Engineer: The target is a DUF551 domain-containing protein from Weeksellaceae: MTKEQKIQEAYGEYWEEIKQYVNMNDGIAEVPSTVNRTEYLKKFKFIATWPDIGGFKQMLIPQSLEGLGDNNGWIKIESEEDLPKLTGLFWVMDSKYDAIGQAEWRSGRFVTRFNNLYQKDHISHYQPIEKPQPPIY
The starting design is a 68-residue minibinder: SLDEEIEEELYESLESMFQAMSRIVVRLREAGVDEELVERLAMSLMKAYDAFYRLVERVVEELRRRRQ

A model of the two together, with the target as the first chain:
């Protein structure tokens, strides 16, 4: 399922009305005051009110799309351009086994902590593992 | 049921309030009111609306819970 299909599915029966207001990067609808929003308020989560030329606009999102804009920190690998640019430690999503593991990215491959290679087509996503700050004392 | 009617009225009130505050900001700009003053009013209205909305959500949650 593509990101776009996920967004469309989440808005359901309201998609055709609301799609012109939806940001396809994060799934948030910015609905202007010129549109009656009563049904949307019942169905979708309220984020915020913002200033707009027509007075105000309202930002809404289906609950199932919360976190879409940053994908919960995961970077999807769709081509070689998406692969890490620097060596480092990563959480990886092994789509073959539906499992999260640790890996080092080096020499163009993800390597387990036991120096085994992840199979190239099994890793669908990755995200950096942050190194903790050293002790002061 | 009465609870469902109240829930509907609450959402309709939110929409009415949003329309009214949007309209007054536009009308003040059309009248040439000082833009800094209009901005201060708009920000105040925005904050009040957001606070009211979140309380309405809690009330609606309570009304829905009573029906379970």
């Amino acid at each position: 399922m593509t990101k776009e299909q996920k967004i469309q599915e989440a808005y359901g029966e309201y998609w055709e009305e609301i799609k012109q207001y939806v940001n396809m990067n994060d799934g948030i609808a910015e609905v202007p005051s010129t549109v009656n929003r009563t049904e949307y308020l019942k169905k979708f989560k309220f984020i915020a009110t913002w200033p707009d030329i027509g007075g105000f606009k309202q930002m809404l999102i289906p609950q199932s799309l919360e976190g879409l804009g940053d994908n919960n920190g995961w970077i999807k690998i769709e081509s070689e351009e998406d692969l890490p640019k620097l060596t480092g430690l990563f959480w990886v999503m092994d789509s073959k086994y539906d499992a999260i593991g640790q890996a080092e990215w080096r020499s163009g491959r993800f390597v387990t902590r036991f120096n085994n290679l992840y199979q190239k087509d099994h890793i669908s996503h990755y995200q950096p593992i942050e190194k903790p700050q050293p002790p002061i004392y | 049921s009465l609870d469902e009617e109240i829930e509907e009225e609450l959402y309709e009130s939110l929409e009415s309030m949003f329309q009214a505050m949007s309209r007054i900001v536009v009308r003040l700009r059309e009248a040439g009111v000082d833009e800094e003053l209009v901005e201060r009013l708009a920000m105040s209205l925005m904050k009040a609306y957001d606070a009211f909305y979140r309380l309405v959500e809690r009330v609606v949650e309570e009304l829905r819970r009573r029906r379970q």
Where do they meet?

Analyst: Two binder helices cover the target's helical L41 and K42, strand residues including F46, T49, F56 and Q58, and loops around R37 and G54. All structures and changes in binding here are computed, and none is confirmed by measurement. Each step is compared with the parent, the best design so far.

Engineer: Would swapping in L45V hurt how the binder sticks?

Analyst: No, it's predicted to have no real effect. L45, on helix 2, only grazes target F56, and valine makes no lasting contact, so there seems little to lose. The parent stays.

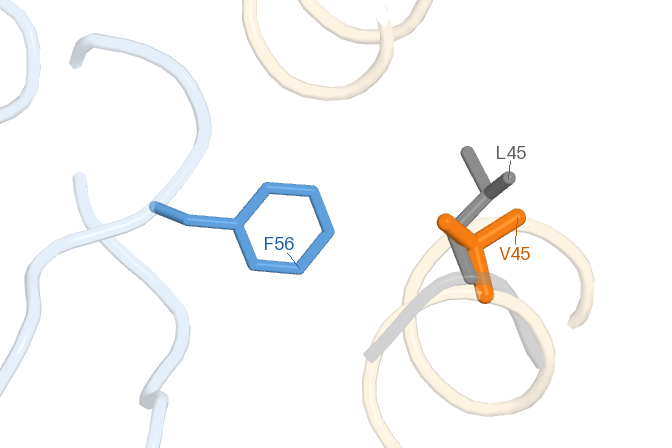
L45V beside target F56, with the old side chain gray, the new one orange and target residues blue. Here and below, any dashes link polar atoms that lie close in one sampled model; some don't hold up in repeat predictions, and the text doesn't count them.

Engineer: Does Y53F make a better or a worse binder?

Analyst: Neither; predicted binding stays comparable, and the swap is left out. Either ring rests against target L41 and F46 from helix 2, suggesting the hydroxyl adds little.

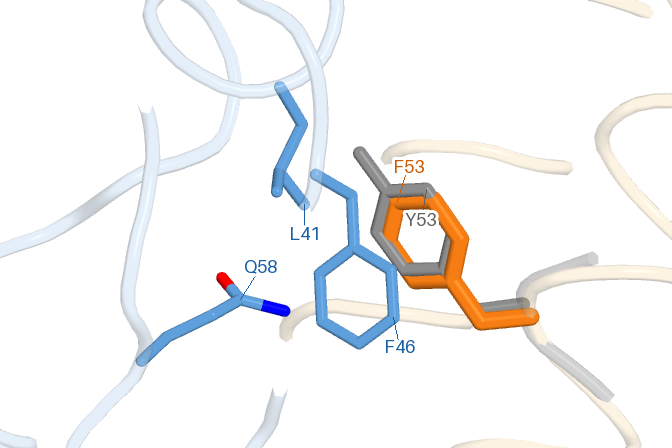
Y53F with target L41, F46 and Q58.

Engineer: What happens to affinity with E15D?

Analyst: Predicted affinity falls, so E15 stays. From helix 1 it packs against target N36 and R37, forming both a salt bridge and a backbone hydrogen bond to R37. Aspartate may be too short for that arrangement, but the variant can't be placed reliably.

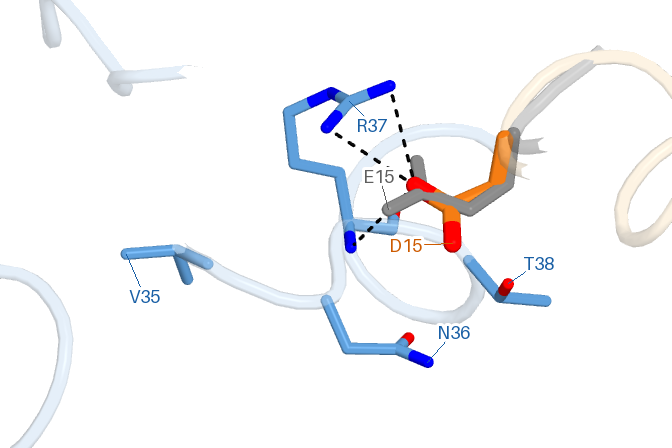
E15D with target N36, R37 and T38.

Engineer: How does S22W alter recognition of the target?

Analyst: Modelled recognition worsens, with no dependable structure. Binder S22 sits against target G55 and hydrogen-bonds to the backbone of F56. Tryptophan probably can't fit so close to the target's main chain. Serine stays.

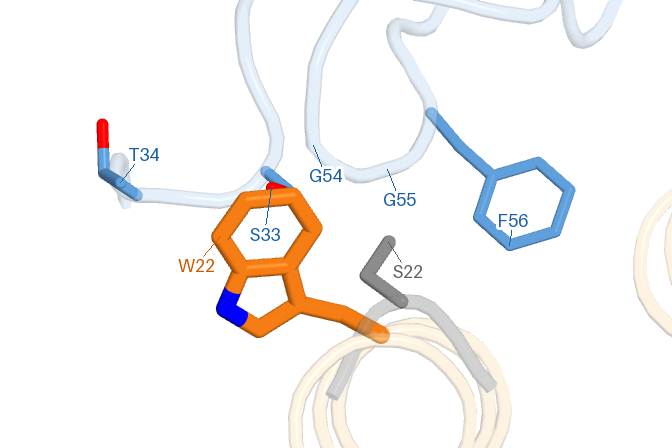
S22W with target S33, G55 and F56.

Engineer: Would Y49W/D50V hurt binding?

Analyst: No, little change is expected, and the parent stands. Binder position 49 trades a hydrogen bond to target Q58 for packing against L41 and F46. Position 50 loses its hydrogen bond to target T49 and most of its contact with F46. The gains and losses may cancel.

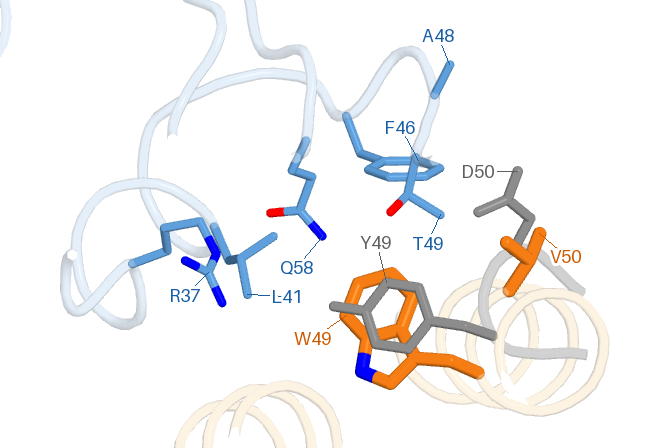
Y49W/D50V with target L41, F46, T49 and Q58.

Engineer: Is the binder better or worse with L14I/R54E?

Analyst: Worse, by prediction, so both are dropped. Binder L14 leans on target L41, while R54 just brushes target I47. The variant's placement is uncertain, and the effects of altered branching and reversed charge can't be separated.

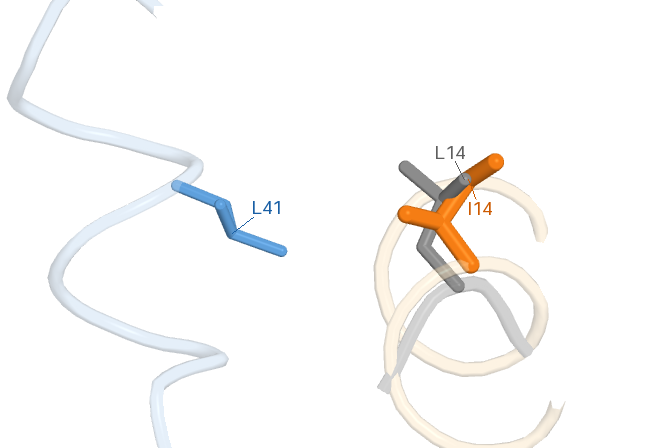
L14I with target L41.

Engineer: What does M46F do to affinity?

Analyst: Computed affinity drops. Binder M46 nestles against target T49, W50, P51 and F56. A rigid ring may follow that surface less well than flexible methionine, though there's no reliable structure to show it. M46 stays.

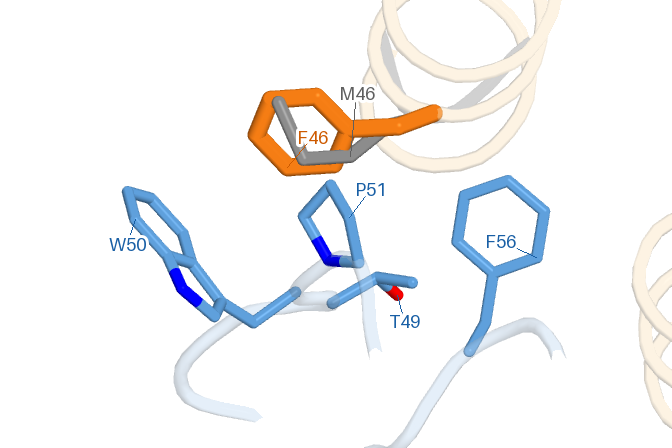
M46F with target T49, W50, P51 and F56.

Engineer: How does E15V/R29I affect recognition?

Analyst: Predicted recognition is about unchanged, and neither swap is kept. V15 gives up the salt bridge but packs against target R37 and T38, hinting that nonpolar contact can substitute for charge. Binder R29 only skims target D52 and I53, and isoleucine finds no steady partner.

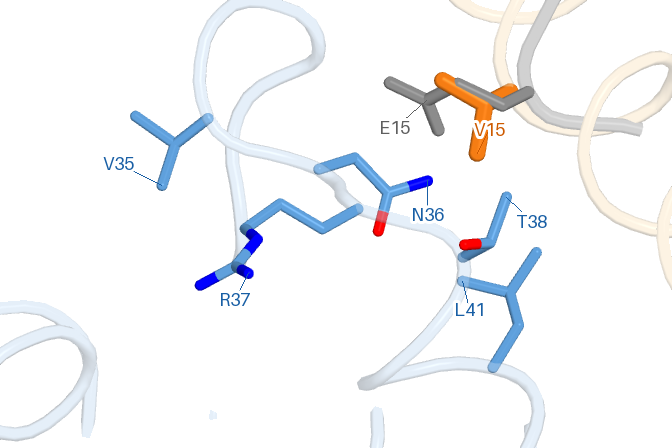
E15V with target N36, R37, T38 and L41.

Engineer: Would Y11F/Y53H weaken the binder's hold?

Analyst: No, it's actually predicted to help, and this becomes the parent. F11 keeps tyrosine's packing against target L41 and K42. H53 still meets target L41 and F46, and its polar ring adds a hydrogen bond to Q58. Binder E57 also gains one to the backbone of target F46. Those bonds may explain the gain, but neither swap is tested alone.

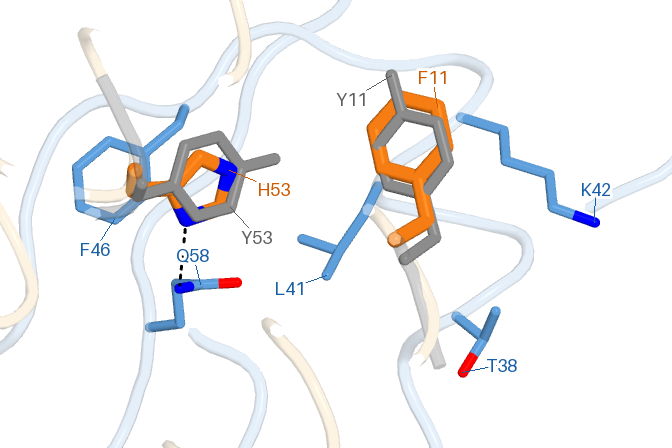
Y11F/Y53H with target L41, K42, F46 and Q58.

Engineer: Does F18Y make this parent better or worse?

Analyst: Far worse in the prediction, so F18 stays. Its ring, on helix 1, is surrounded by target S33, R37, T49, F56, K57 and Q58. An added hydroxyl may lack room there, although the variant has no trustworthy placement.

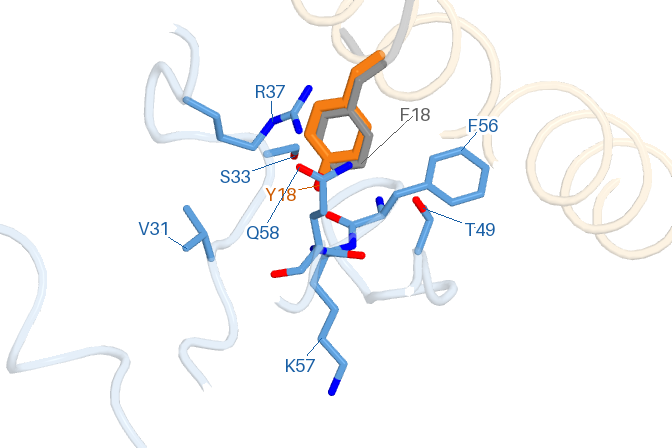
F18Y with target S33, R37, T49, F56 and Q58.

Engineer: What happens to affinity with M21I/M46N?

Analyst: It's predicted to fall, and the parent stays. I21 preserves methionine's contact with target F56. N46 touches target T49 and F56 and hydrogen-bonds to the T49 backbone, but loses W50 and P51. That lost packing is a plausible cause, though I21 may contribute.

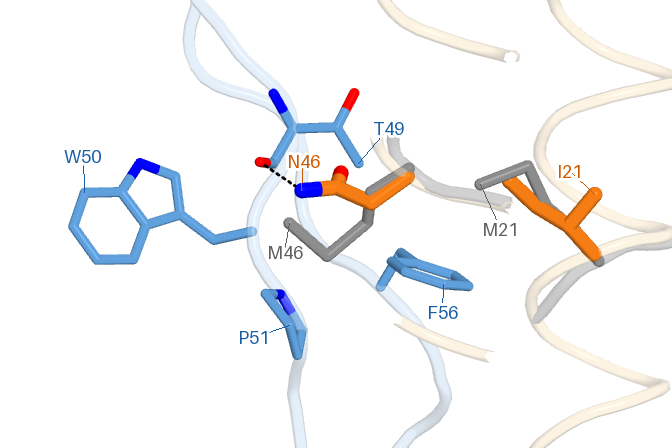
M21I/M46N with target T49, W50, P51 and F56.

Engineer: How does M21N/E57F change recognition?

Analyst: Predicted recognition worsens sharply, so both are rejected. The pair puts a polar residue where M21 covers target F56, and removes the glutamate that bonds to the backbone of target F46. Either could matter, and no reliable structure settles it.

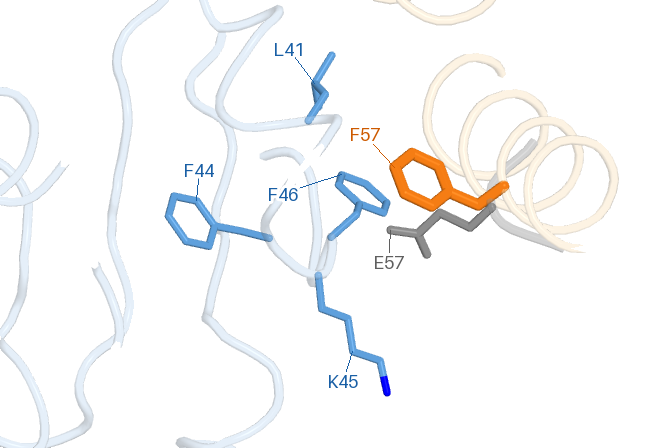
E57F with target L41, F44, K45 and F46.

Engineer: Would E8L hurt binding?

Analyst: Yes, it's predicted to hurt. Binder E8 forms a salt bridge with target K42, which apparently outweighs sitting near the like-charged target E39. Leucine hardly reaches target T38 and K42. E8 stays.

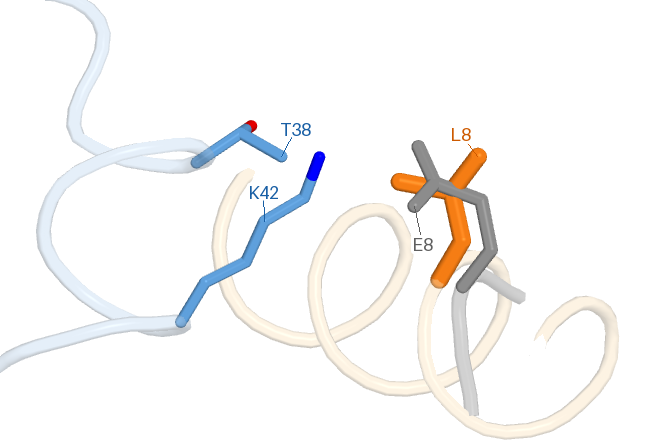
E8L with target T38 and K42.

Engineer: Does E15L/Y49L give a better or a worse binder?

Analyst: A better one, as modelled, and it's the new parent. L15 gives up glutamate's polar bonds but spreads across target N36, R37, T38 and L41. Position 49 exchanges target F46 and the Q58 hydrogen bond for packing against F56. Nonpolar fit seems to pay, though the credit belongs to the pair.

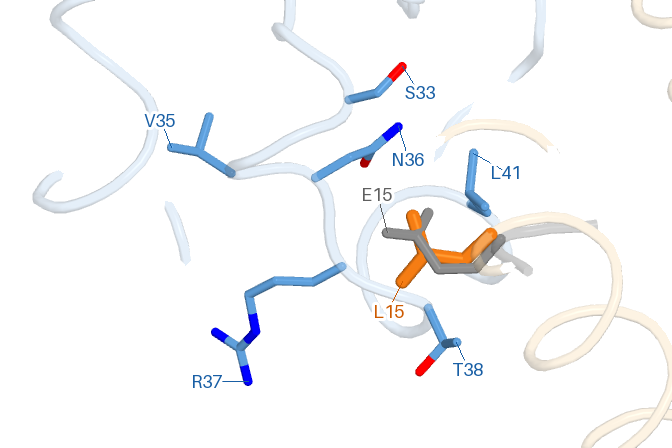
E15L with target N36, R37, T38 and L41.

Engineer: What does F18P/L49H do to affinity?

Analyst: Expected affinity falls, so neither is kept. Position 18 retains target Q58 but loses L41, and position 49 moves from target F56 to T49. Losing two hydrophobic contacts may be responsible, and proline could also distort helix 1.

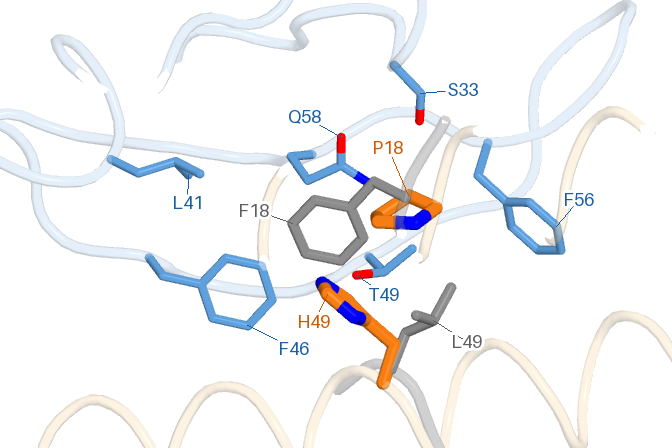
F18P/L49H with target L41, T49, F56 and Q58.

Engineer: How does L15D alter recognition?

Analyst: Computed recognition becomes far worse, and L15 stays. Aspartate makes a salt bridge with target R37 but loses leucine's packing across N36, R37, T38 and L41. Taken with glutamate and valine, this suggests packing matters more than charge here.

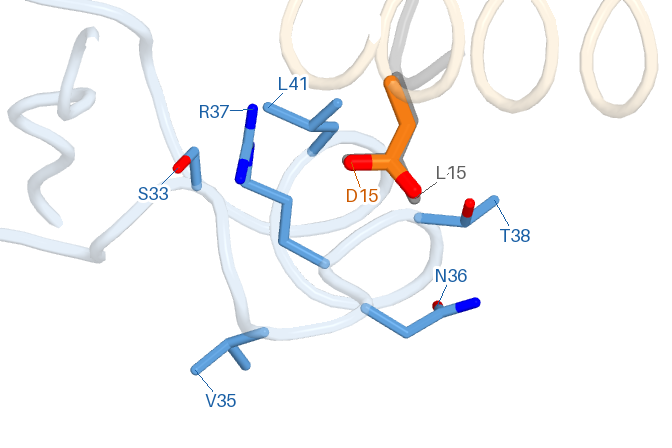
L15D with target N36, R37, T38 and L41.

Engineer: Would F18Y hurt on the current parent?

Analyst: No, now it's predicted to help, and it's carried forward. Here F18 contacts target L41 and Q58; tyrosine keeps Q58, and both packs against and hydrogen-bonds to target T49. Only E15L/Y49L separates this parent from the one where the same swap fares badly, so those leucines may make room for the hydroxyl.

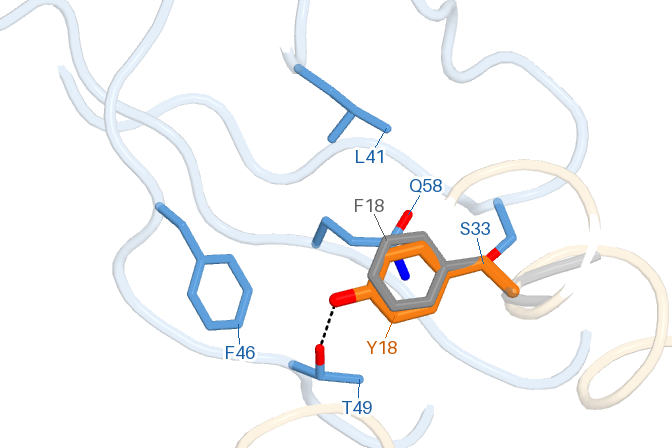
F18Y with target L41, T49 and Q58.

Engineer: Is the binder better or worse with D50T?

Analyst: Better, by prediction, making this the parent. Both side chains lie against target F46, where uncharged threonine may be more comfortable. Binder R29 gains a hydrogen bond to the backbone of target D52, but Y18 loses its bond to target T49, and M46 its contact with target F56. The contacts don't clearly explain the gain.

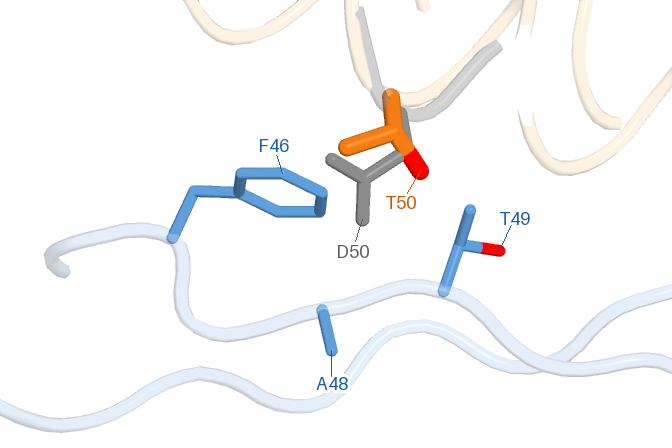
D50T with target F46, A48 and T49.

Engineer: What happens to affinity with R29L?

Analyst: Predicted affinity falls, so R29 stays. Leucine can't replace the bond to the target's D52 backbone and has no stable contact, while binder L14 loses target L41. The earlier parent lacks that bond, which may be why it tolerates E15V/R29I.

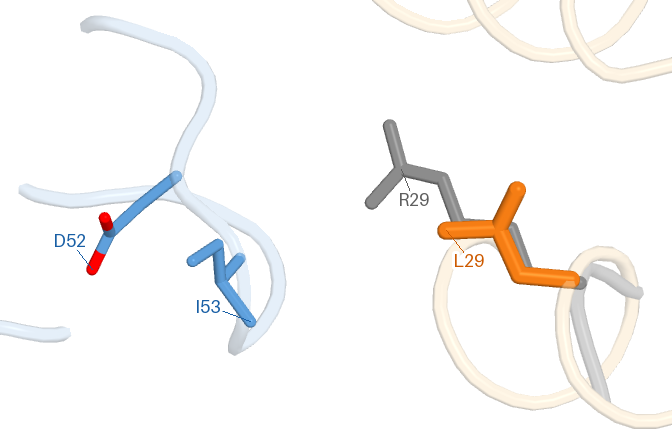
R29L with target D52 and I53.

Engineer: Which design comes out best overall?

Analyst: The one carrying Y11F/E15L/F18Y/Y49L/D50T/Y53H. It's predicted to bind far better than the start, with a confidently modelled interface: SLDEEIEEELFESLLSMYQAMSRIVVRLREAGVDEELVERLAMSLMKALTAFHRLVERVVEELRRRRQ

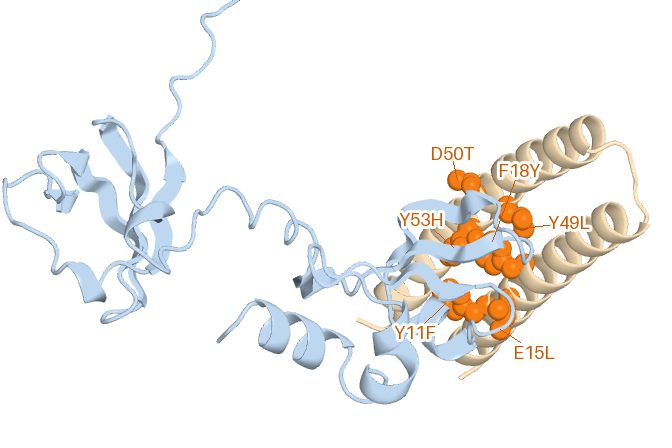
The final complex, with the target pale blue, the binder pale orange and side chains that differ from the start as orange spheres.

Engineer: What does this target want from a binder?

Analyst: On helix 1, the predictions favor hydrophobic F11, L14 and L15 around target L41, and an acidic E8 opposite target K42. They favor M21 against target F56, a small S22 bonding to that residue's backbone, and a long donor, R29, reaching target D52. Position 18 suits an aromatic ring, with tyrosine preferred only once L15 and L49 are present.

On helix 2, they favor flexible M46 across target T49 to P51 and nonpolar L49 against target F56. Binder T50, H53 and E57 gather around target F46, with the glutamate bonding to its backbone. Several of these preferences rest on paired swaps.

The predictions argue against aspartate at 15, bulk at 22, phenylalanine at 46 and leucine at 8 or 29. From pairs alone, they also caution against proline at 18 and asparagine at 21 or 46.